Student: What is the target, and where does the binder sit?

Tutor: It is the PH domain of mouse diacylglycerol kinase delta. The binder, an antibody Fv, is modelled against strands rich in charged residues and an adjoining loop that carries lysines and a pair of isoleucines. Every structure and binding verdict here comes from computation, not from experiment.

Student: Here are the sequences, numbered sequentially along each chain.

Target: TILKEGMLTKQNNSFQRSKRRYFKLRGRTLYYAKTAKSIIFDEVDLTDASVAESSTKNVNNSFTVITPCRKLILCADNRKEMEDWIAALKTVQN

Starting design: VH: QVQLQQSAAELARPGASVKMSCKASGYTSSHRHIHWVKQRPGQGLEWIGYIMWFNGFAEYNQNFKDKTTLTADKSSSTAYMQLNSLTSEDSAVYYCARANYRGLLEYWGQGTLVTVSA VL: DIVLTQSPASLAVSLGQRATISCRASESLSAEGDEDFNWFQQTPGQPPKLLIYGASNLASGVPARFSGSGSGTDFSLNIHPMEEDDTAMYFCQQDLGLPFTFGGGTKLEIK

Backbone model:
Amino acid sequence: TILKEGMLTKQNNSFQRSKRRYFKLRGRTLYYAKTAKSIIFDEVDLTDASVAESSTKNVNNSFTVITPCRKLILCADNRKEMEDWIAALKTVQN
Amino acid sequence: QVQLQQSAAELARPGASVKMSCKASGYTSSHRHIHWVKQRPGQGLEWIGYIMWFNGFAEYNQNFKDKTTLTADKSSSTAYMQLNSLTSEDSAVYYCARANYRGLLEYWGQGTLVTVSA
Amino acid sequence: DIVLTQSPASLAVSLGQRATISCRASESLSAEGDEDFNWFQQTPGQPPKLLIYGASNLASGVPARFSGSGSGTDFSLNIHPMEEDDTAMYFCQQDLGLPFTFGGGTKLEIK
């Protein structure tokens, strides 16, 4: 069962442009693909993850997902959607 | 080097089921989708679907959704495809393929021939 | 589903000459500055072998006589000079969206 899905802007490593990705939250795993119709090409295990709104001078509506192995900086299209994502992610991190 | 070893050819009767395997070796990449592809004699290639090793999550071509079941056993590095309710249209070579680090279908098994005859 | 139309279905080329195979997609395969379009070679009794990825990039171990070009909906595979080992079926493939789809194939032979 998909708990939440939709497009988010994902910031990559410091020298690459951010990219739009389609995310699907299912169980304790966050999956993503290039578009809603594209193959899922990566996943993030949310066990022991932390999620918080982030403040970045050039980026609005951003939040950060930190796991032992990964750090994801994600930007929603508006504040409502950001808050909805944070809420959904917090329901599965525990 | 990544190698995919597929199970032996299958001879089956209409209405039966067959389950074939695809065993991977030499693979350590975090992006480990196993794709399955059908090729009927003298015809082109049809993508069936893929499965993720990590959790068994699979996505199917709609045309194969009721025909096939993809599973995986992480401990043995083996993916499986089951074909149900066999008909003559299912007679084909079935390949497994694994994506490389770019997501491209670079590594292929040798194929498993399925022959369905009355 | 994205339809790939290959032409010609069969092609015979003299040793040393140029072979050109075309593939047209039913919708643009351009995404994020890249082309989600690939070429495969298949000799009888063997699995497909990746030749070209991203429309124009040679896969590892593929000789420089193979080249790919095109963008959007129109793509070409070029082989020059044609050698005996190049006798095979050639398939184009898109990986922009699920399901992945292939062209119908082109049989290439020495004339």

How do they meet?

Tutor: Heavy Y50, light L98 and light F100 gather around target I39, while heavy M52 and F57 lie against target I40. Heavy H33 hydrogen-bonds to the backbone of I40, and light E32 and D36 pair with basic target residues. Each round is compared with the template, meaning the best design so far.

Student: Round 1 is heavy F54->R. What happens?

Tutor: It is predicted to boost binding and enters the template. In CDR-H2, both the old ring and the new arginine only graze target E43, though a positive charge plausibly suits that acidic neighbour better. Nearby, heavy N55 gains a hydrogen bond to E43, and heavy N55 and F57 settle against target Y31.

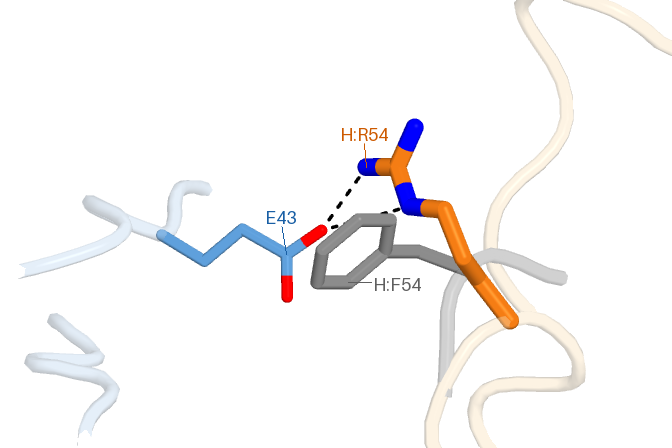
Heavy F54->R beside target E43, with the old side chain gray, the new one orange and target residues blue. These views use one predicted model apiece and draw its polar contacts as dashes; the text counts only contacts that most of the models share.

Student: Round 2 combines heavy H33->Y and F57->A with light E32->F and L98->F. How does it fare?

Tutor: The set is predicted to diminish binding greatly, so the template stays. The original residues span the site: heavy H33 meets target I39 and I40, heavy F57 covers I2, R26 and Y31, light E32 pairs with K19 and R21, and light L98 lies along K37 to I39. The variant cannot be placed reliably on the target, and no single change can take the blame.

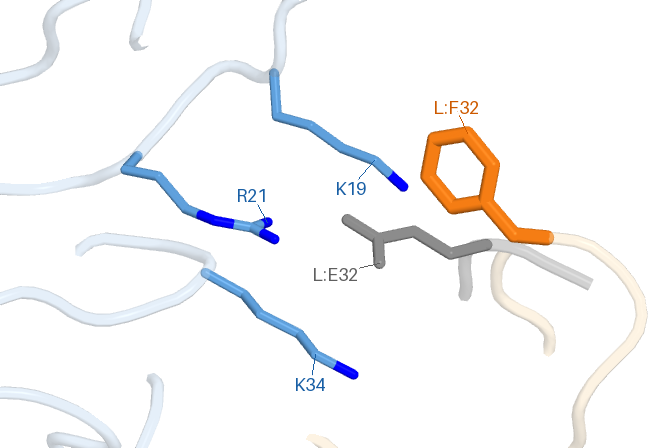
Light E32->F, overlaid on the template's pose, with target K19, R21 and K34.

Student: What about heavy R32->Y in round 3?

Tutor: That is predicted to diminish binding, and arginine stays. This CDR-H1 residue forms salt bridges with target D42 and E43, whereas tyrosine finds no lasting contact. Light E32 also loses its bridge to target K19. Whether these losses or the bulky ring itself matter more is unclear.

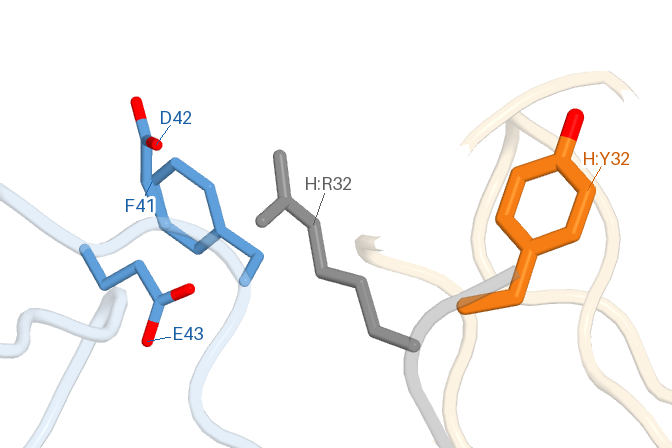
Heavy R32->Y with target F41, D42 and E43.

Student: Round 4 moves next door, to heavy H33->I. And the result?

Tutor: It is predicted to diminish binding sharply and is dropped. Histidine rests on target I39 while hydrogen-bonding to the backbone of I40; with isoleucine, no dependable arrangement of the complex emerges. Isoleucine's side chain cannot make that bond, which suggests that hydrophobicity alone is not enough here.

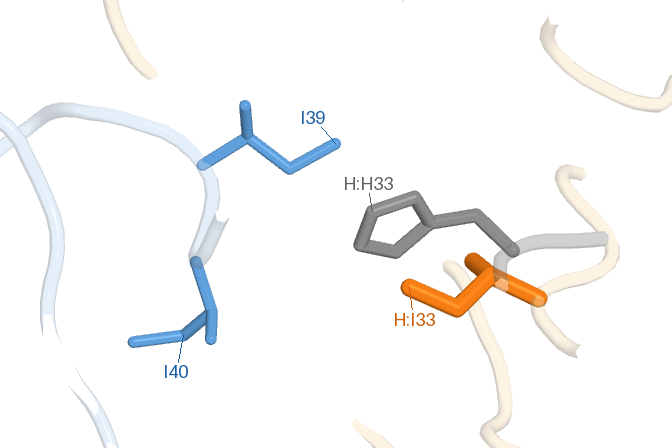
Heavy H33->I, overlaid on the template's pose, with target I39 and I40.

Student: What does light G97->E do in round 5?

Tutor: This change is predicted to boost binding and is carried forward. Glycine in CDR-L3 hardly reaches target K37, but glutamate lies against it. The added contact and complementary charge probably help, although no salt bridge appears. The gain comes despite light E32 losing its bridge to target K19.

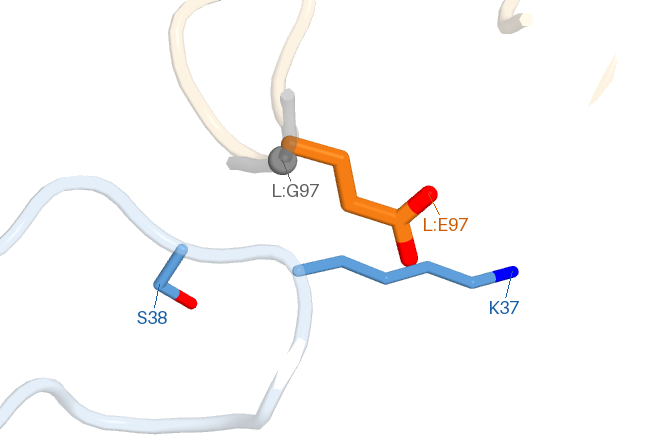
Light G97->E with target K37 and S38.

Student: And light L96->W, in round 6?

Tutor: Tryptophan is predicted to diminish binding greatly, so leucine remains. Both only brush target S38, so the contacts do not explain it. Perhaps the large ring crowds CDR-L3.

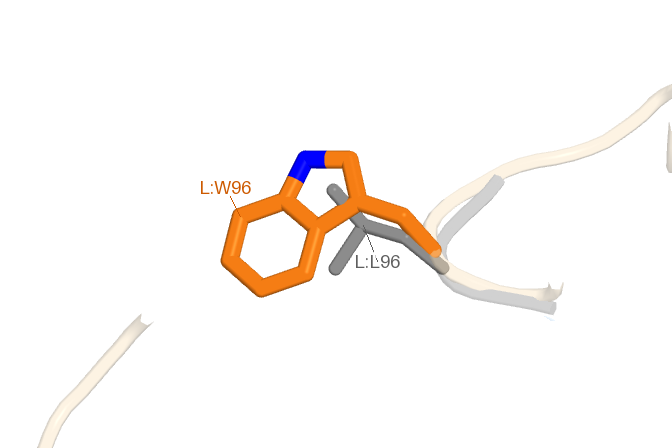
Light L96->W, with no target residue near enough to draw.

Student: Round 7 is heavy M52->E. How does that go?

Tutor: It is predicted to diminish binding severely, and the template keeps methionine. That CDR-H2 side chain nestles against target Y31 and I40, while the glutamate variant has no trustworthy placement. Burying a charge against a ring and an aliphatic side chain is probably costly, since it must give up its water.

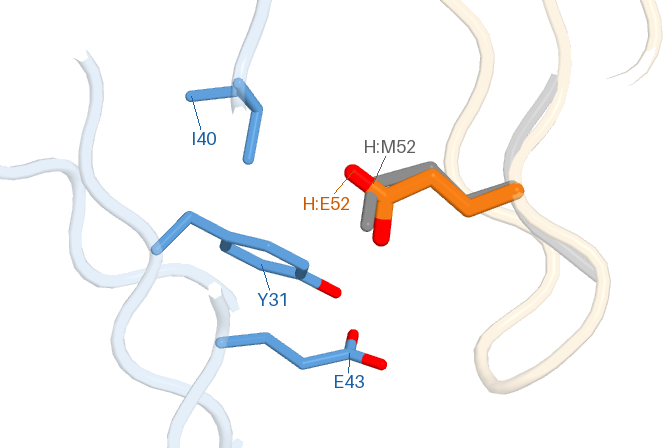
Heavy M52->E, overlaid on the template's pose, with target Y31, I40 and E43.

Student: What comes of heavy R32->D in round 8?

Tutor: Predicted binding is about the same, and arginine is retained. In this template it hydrogen-bonds to the backbone of target F41 and pairs with D42; aspartate holds no steady contact. Since even charge reversal is tolerated, lost salt bridges alone are a doubtful explanation for the tyrosine result, though the templates differ.

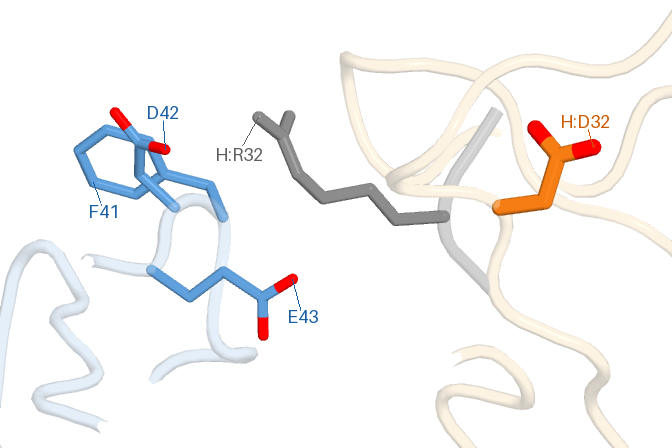
Heavy R32->D with target F41, D42 and E43.

Student: Round 9 brings heavy F57->L. What follows?

Tutor: The swap is predicted to diminish binding and is left behind. Leucine touches target R26 and Y31 from CDR-H2 as phenylalanine does, but its branched shape may fit them less well. Elsewhere, heavy R32 loses its bridge to target D42, while light D36 gains one to target K34 and the light L96 backbone bonds to target S38, so the cause is uncertain.

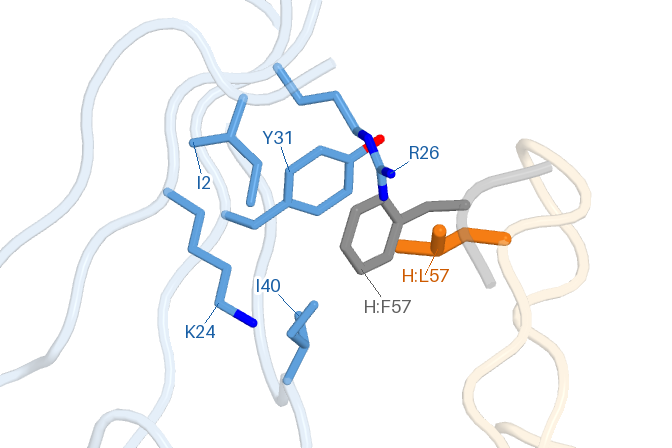
Heavy F57->L with target I2, K24, R26, Y31 and I40.

Student: Round 10 pairs light A31->L with light L96->V. How do they do?

Tutor: Together they are predicted to boost binding, and both join the template. In CDR-L1, alanine has no stable contact, whereas leucine reaches target K34 and T35. Lysine's long hydrocarbon stem and threonine's methyl group can suit such a side chain. Valine, like the leucine it replaces, only skims target S38. The new packing is a tempting explanation, but neither change is tested alone.

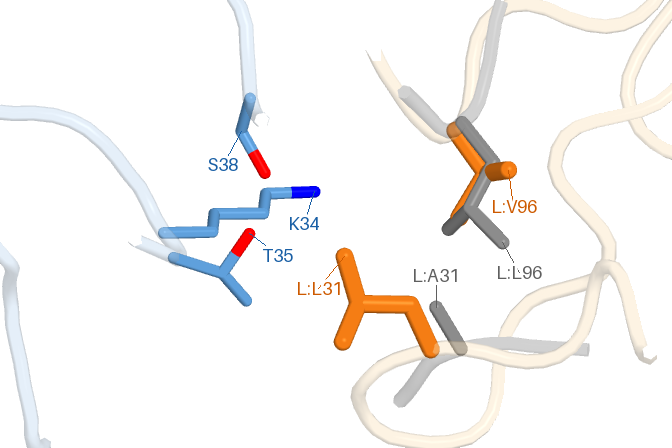
Light A31->L and L96->V with target K34, T35 and S38.

Student: What about light E97->W with light L98->F in round 11?

Tutor: The pair is predicted to diminish binding, and neither is kept. Tryptophan still meets target K37 and adds T35. Phenylalanine preserves leucine's backbone hydrogen bond to target K37 and its contacts with S38 and I39. However, the binder shifts: heavy H33 leaves target I39 for I40, F41 and E43, heavy N55 loses its bond to target E43, and heavy F57 comes off target R26. The added bulk may disturb the fit across the site.

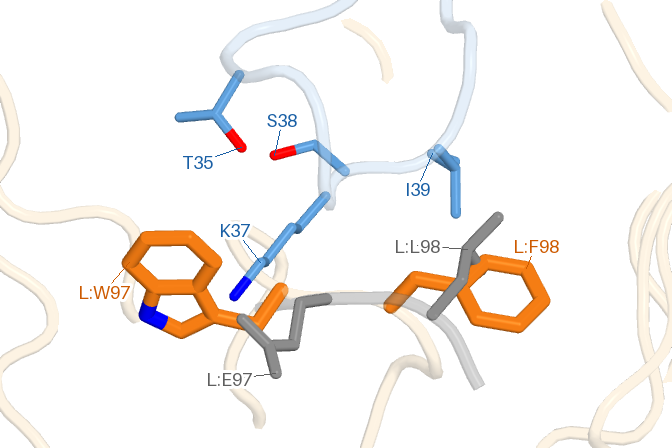
Light E97->W and L98->F with target T35, K37, S38 and I39.

Student: Round 12 combines heavy I34->M, N55->T and F57->Y with light S30->L. How does it fare?

Tutor: This set is predicted to boost binding, and all four changes go forward. Threonine keeps asparagine's packing and hydrogen bond with target Y31, giving up the bond to E43 but touching T29. Tyrosine keeps the ring against target R26 and Y31 and adds a hydrogen bond to K24. Heavy R54 now bonds to target T29, leans on E43 and forms a salt bridge with D45. Heavy 34 and light 30 make no lasting target contact before or after, yet the credit belongs to the group.

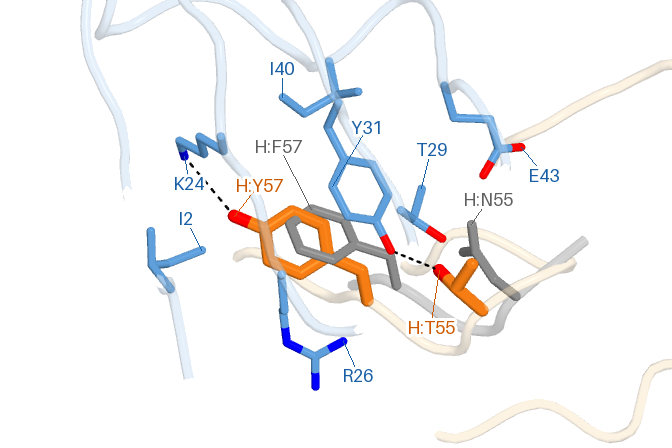
Heavy N55->T and F57->Y with target residues including K24, R26, T29, Y31 and E43.

Student: What does light V96->H do in round 13?

Tutor: It leaves predicted binding essentially unchanged, so valine stays. Both residues scarcely reach target S38. This position seems to accept differing chemistry at moderate size, consistent with bulk being tryptophan's problem.

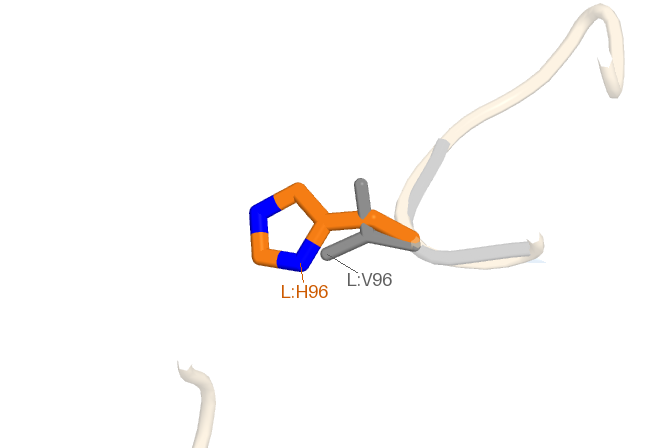
Light V96->H, with no target residue near enough to draw.

Student: Round 14 has heavy R54->N and light L31->W. What happens?

Tutor: They are predicted to diminish binding, and the template stands. Asparagine touches and hydrogen-bonds to target E43, but lacks arginine's salt bridges to E43 and D45 and its bond to T29. Tryptophan covers target K34 and T35 as leucine does, while light E32 loses its hold on target R21 and K34, and light L98 gains packing against target K37. Lost charge pairing on either chain could be responsible.

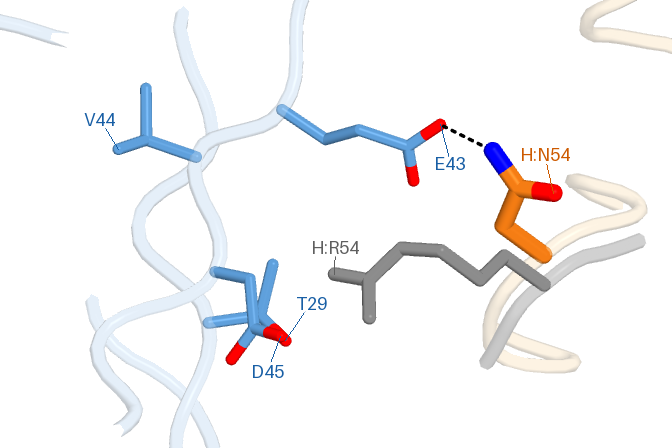
Heavy R54->N with target T29, E43, V44 and D45.

Student: And heavy Y57->M, in round 15?

Tutor: Binding is predicted to hold roughly level, and tyrosine is kept. Methionine loses the hydrogen bond to target K24, but still lies against R26 and Y31 and adds I40. A ring therefore seems optional: a flexible chain may adapt where branched leucine does less well.

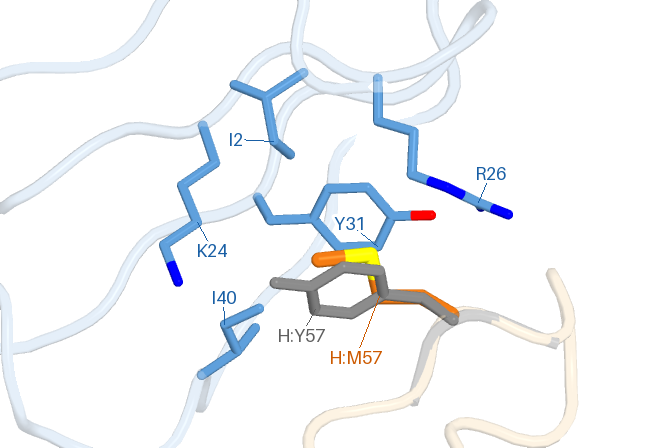
Heavy Y57->M with target I2, K24, R26, Y31 and I40.

Student: How about heavy T55->M in round 16?

Tutor: It makes little difference to predicted binding, so threonine remains. The contacts with target T29 and Y31 give way to a backbone hydrogen bond to target R26, and heavy Y57 picks up target I40. The gains may offset the losses.

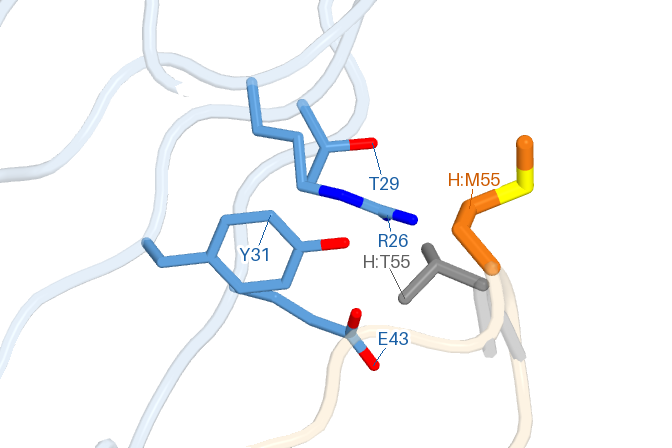
Heavy T55->M with target R26, T29, Y31 and E43.

Student: Which design is best overall?

Tutor: The template from round 12, whose accumulated changes are predicted to boost binding greatly over the start. It carries heavy I34->M, F54->R, N55->T and F57->Y, with light S30->L, A31->L, L96->V and G97->E.

Final design: VH: QVQLQQSAAELARPGASVKMSCKASGYTSSHRHMHWVKQRPGQGLEWIGYIMWRTGYAEYNQNFKDKTTLTADKSSSTAYMQLNSLTSEDSAVYYCARANYRGLLEYWGQGTLVTVSA VL: DIVLTQSPASLAVSLGQRATISCRASESLLLEGDEDFNWFQQTPGQPPKLLIYGASNLASGVPARFSGSGSGTDFSLNIHPMEEDDTAMYFCQQDVELPFTFGGGTKLEIK

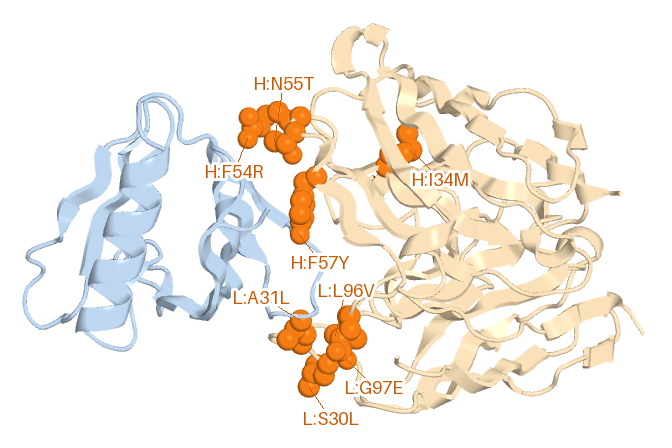
The whole final complex, with the target pale blue, the binder pale orange and side chains that differ from the start as orange spheres.

Student: So what does this target want from a binder?

Tutor: The predictions favor a snug, largely hydrophobic centre around target I39 and I40, supplied by heavy H33, Y50 and M52 and light L98 and F100. Heavy H33, heavy Y50 and light L98 also hydrogen-bond to the target's backbone.

Around that centre, they favor arginine at heavy 54 facing target E43 and D45, and glutamate at light 97 beside target K37. Light E32 and heavy E59 add acidic partners for target R21 and K24. Heavy 57 suits an aromatic ring or methionine over target R26 and Y31, and heavy 55 accepts threonine or methionine. Leucine at light 31 is favored, at least alongside valine at light 96.

They argue against glutamate at heavy 52, isoleucine at heavy 33, tyrosine at heavy 32, leucine at heavy 57, and bulky rings at light 96 or at light 97 and 98 together.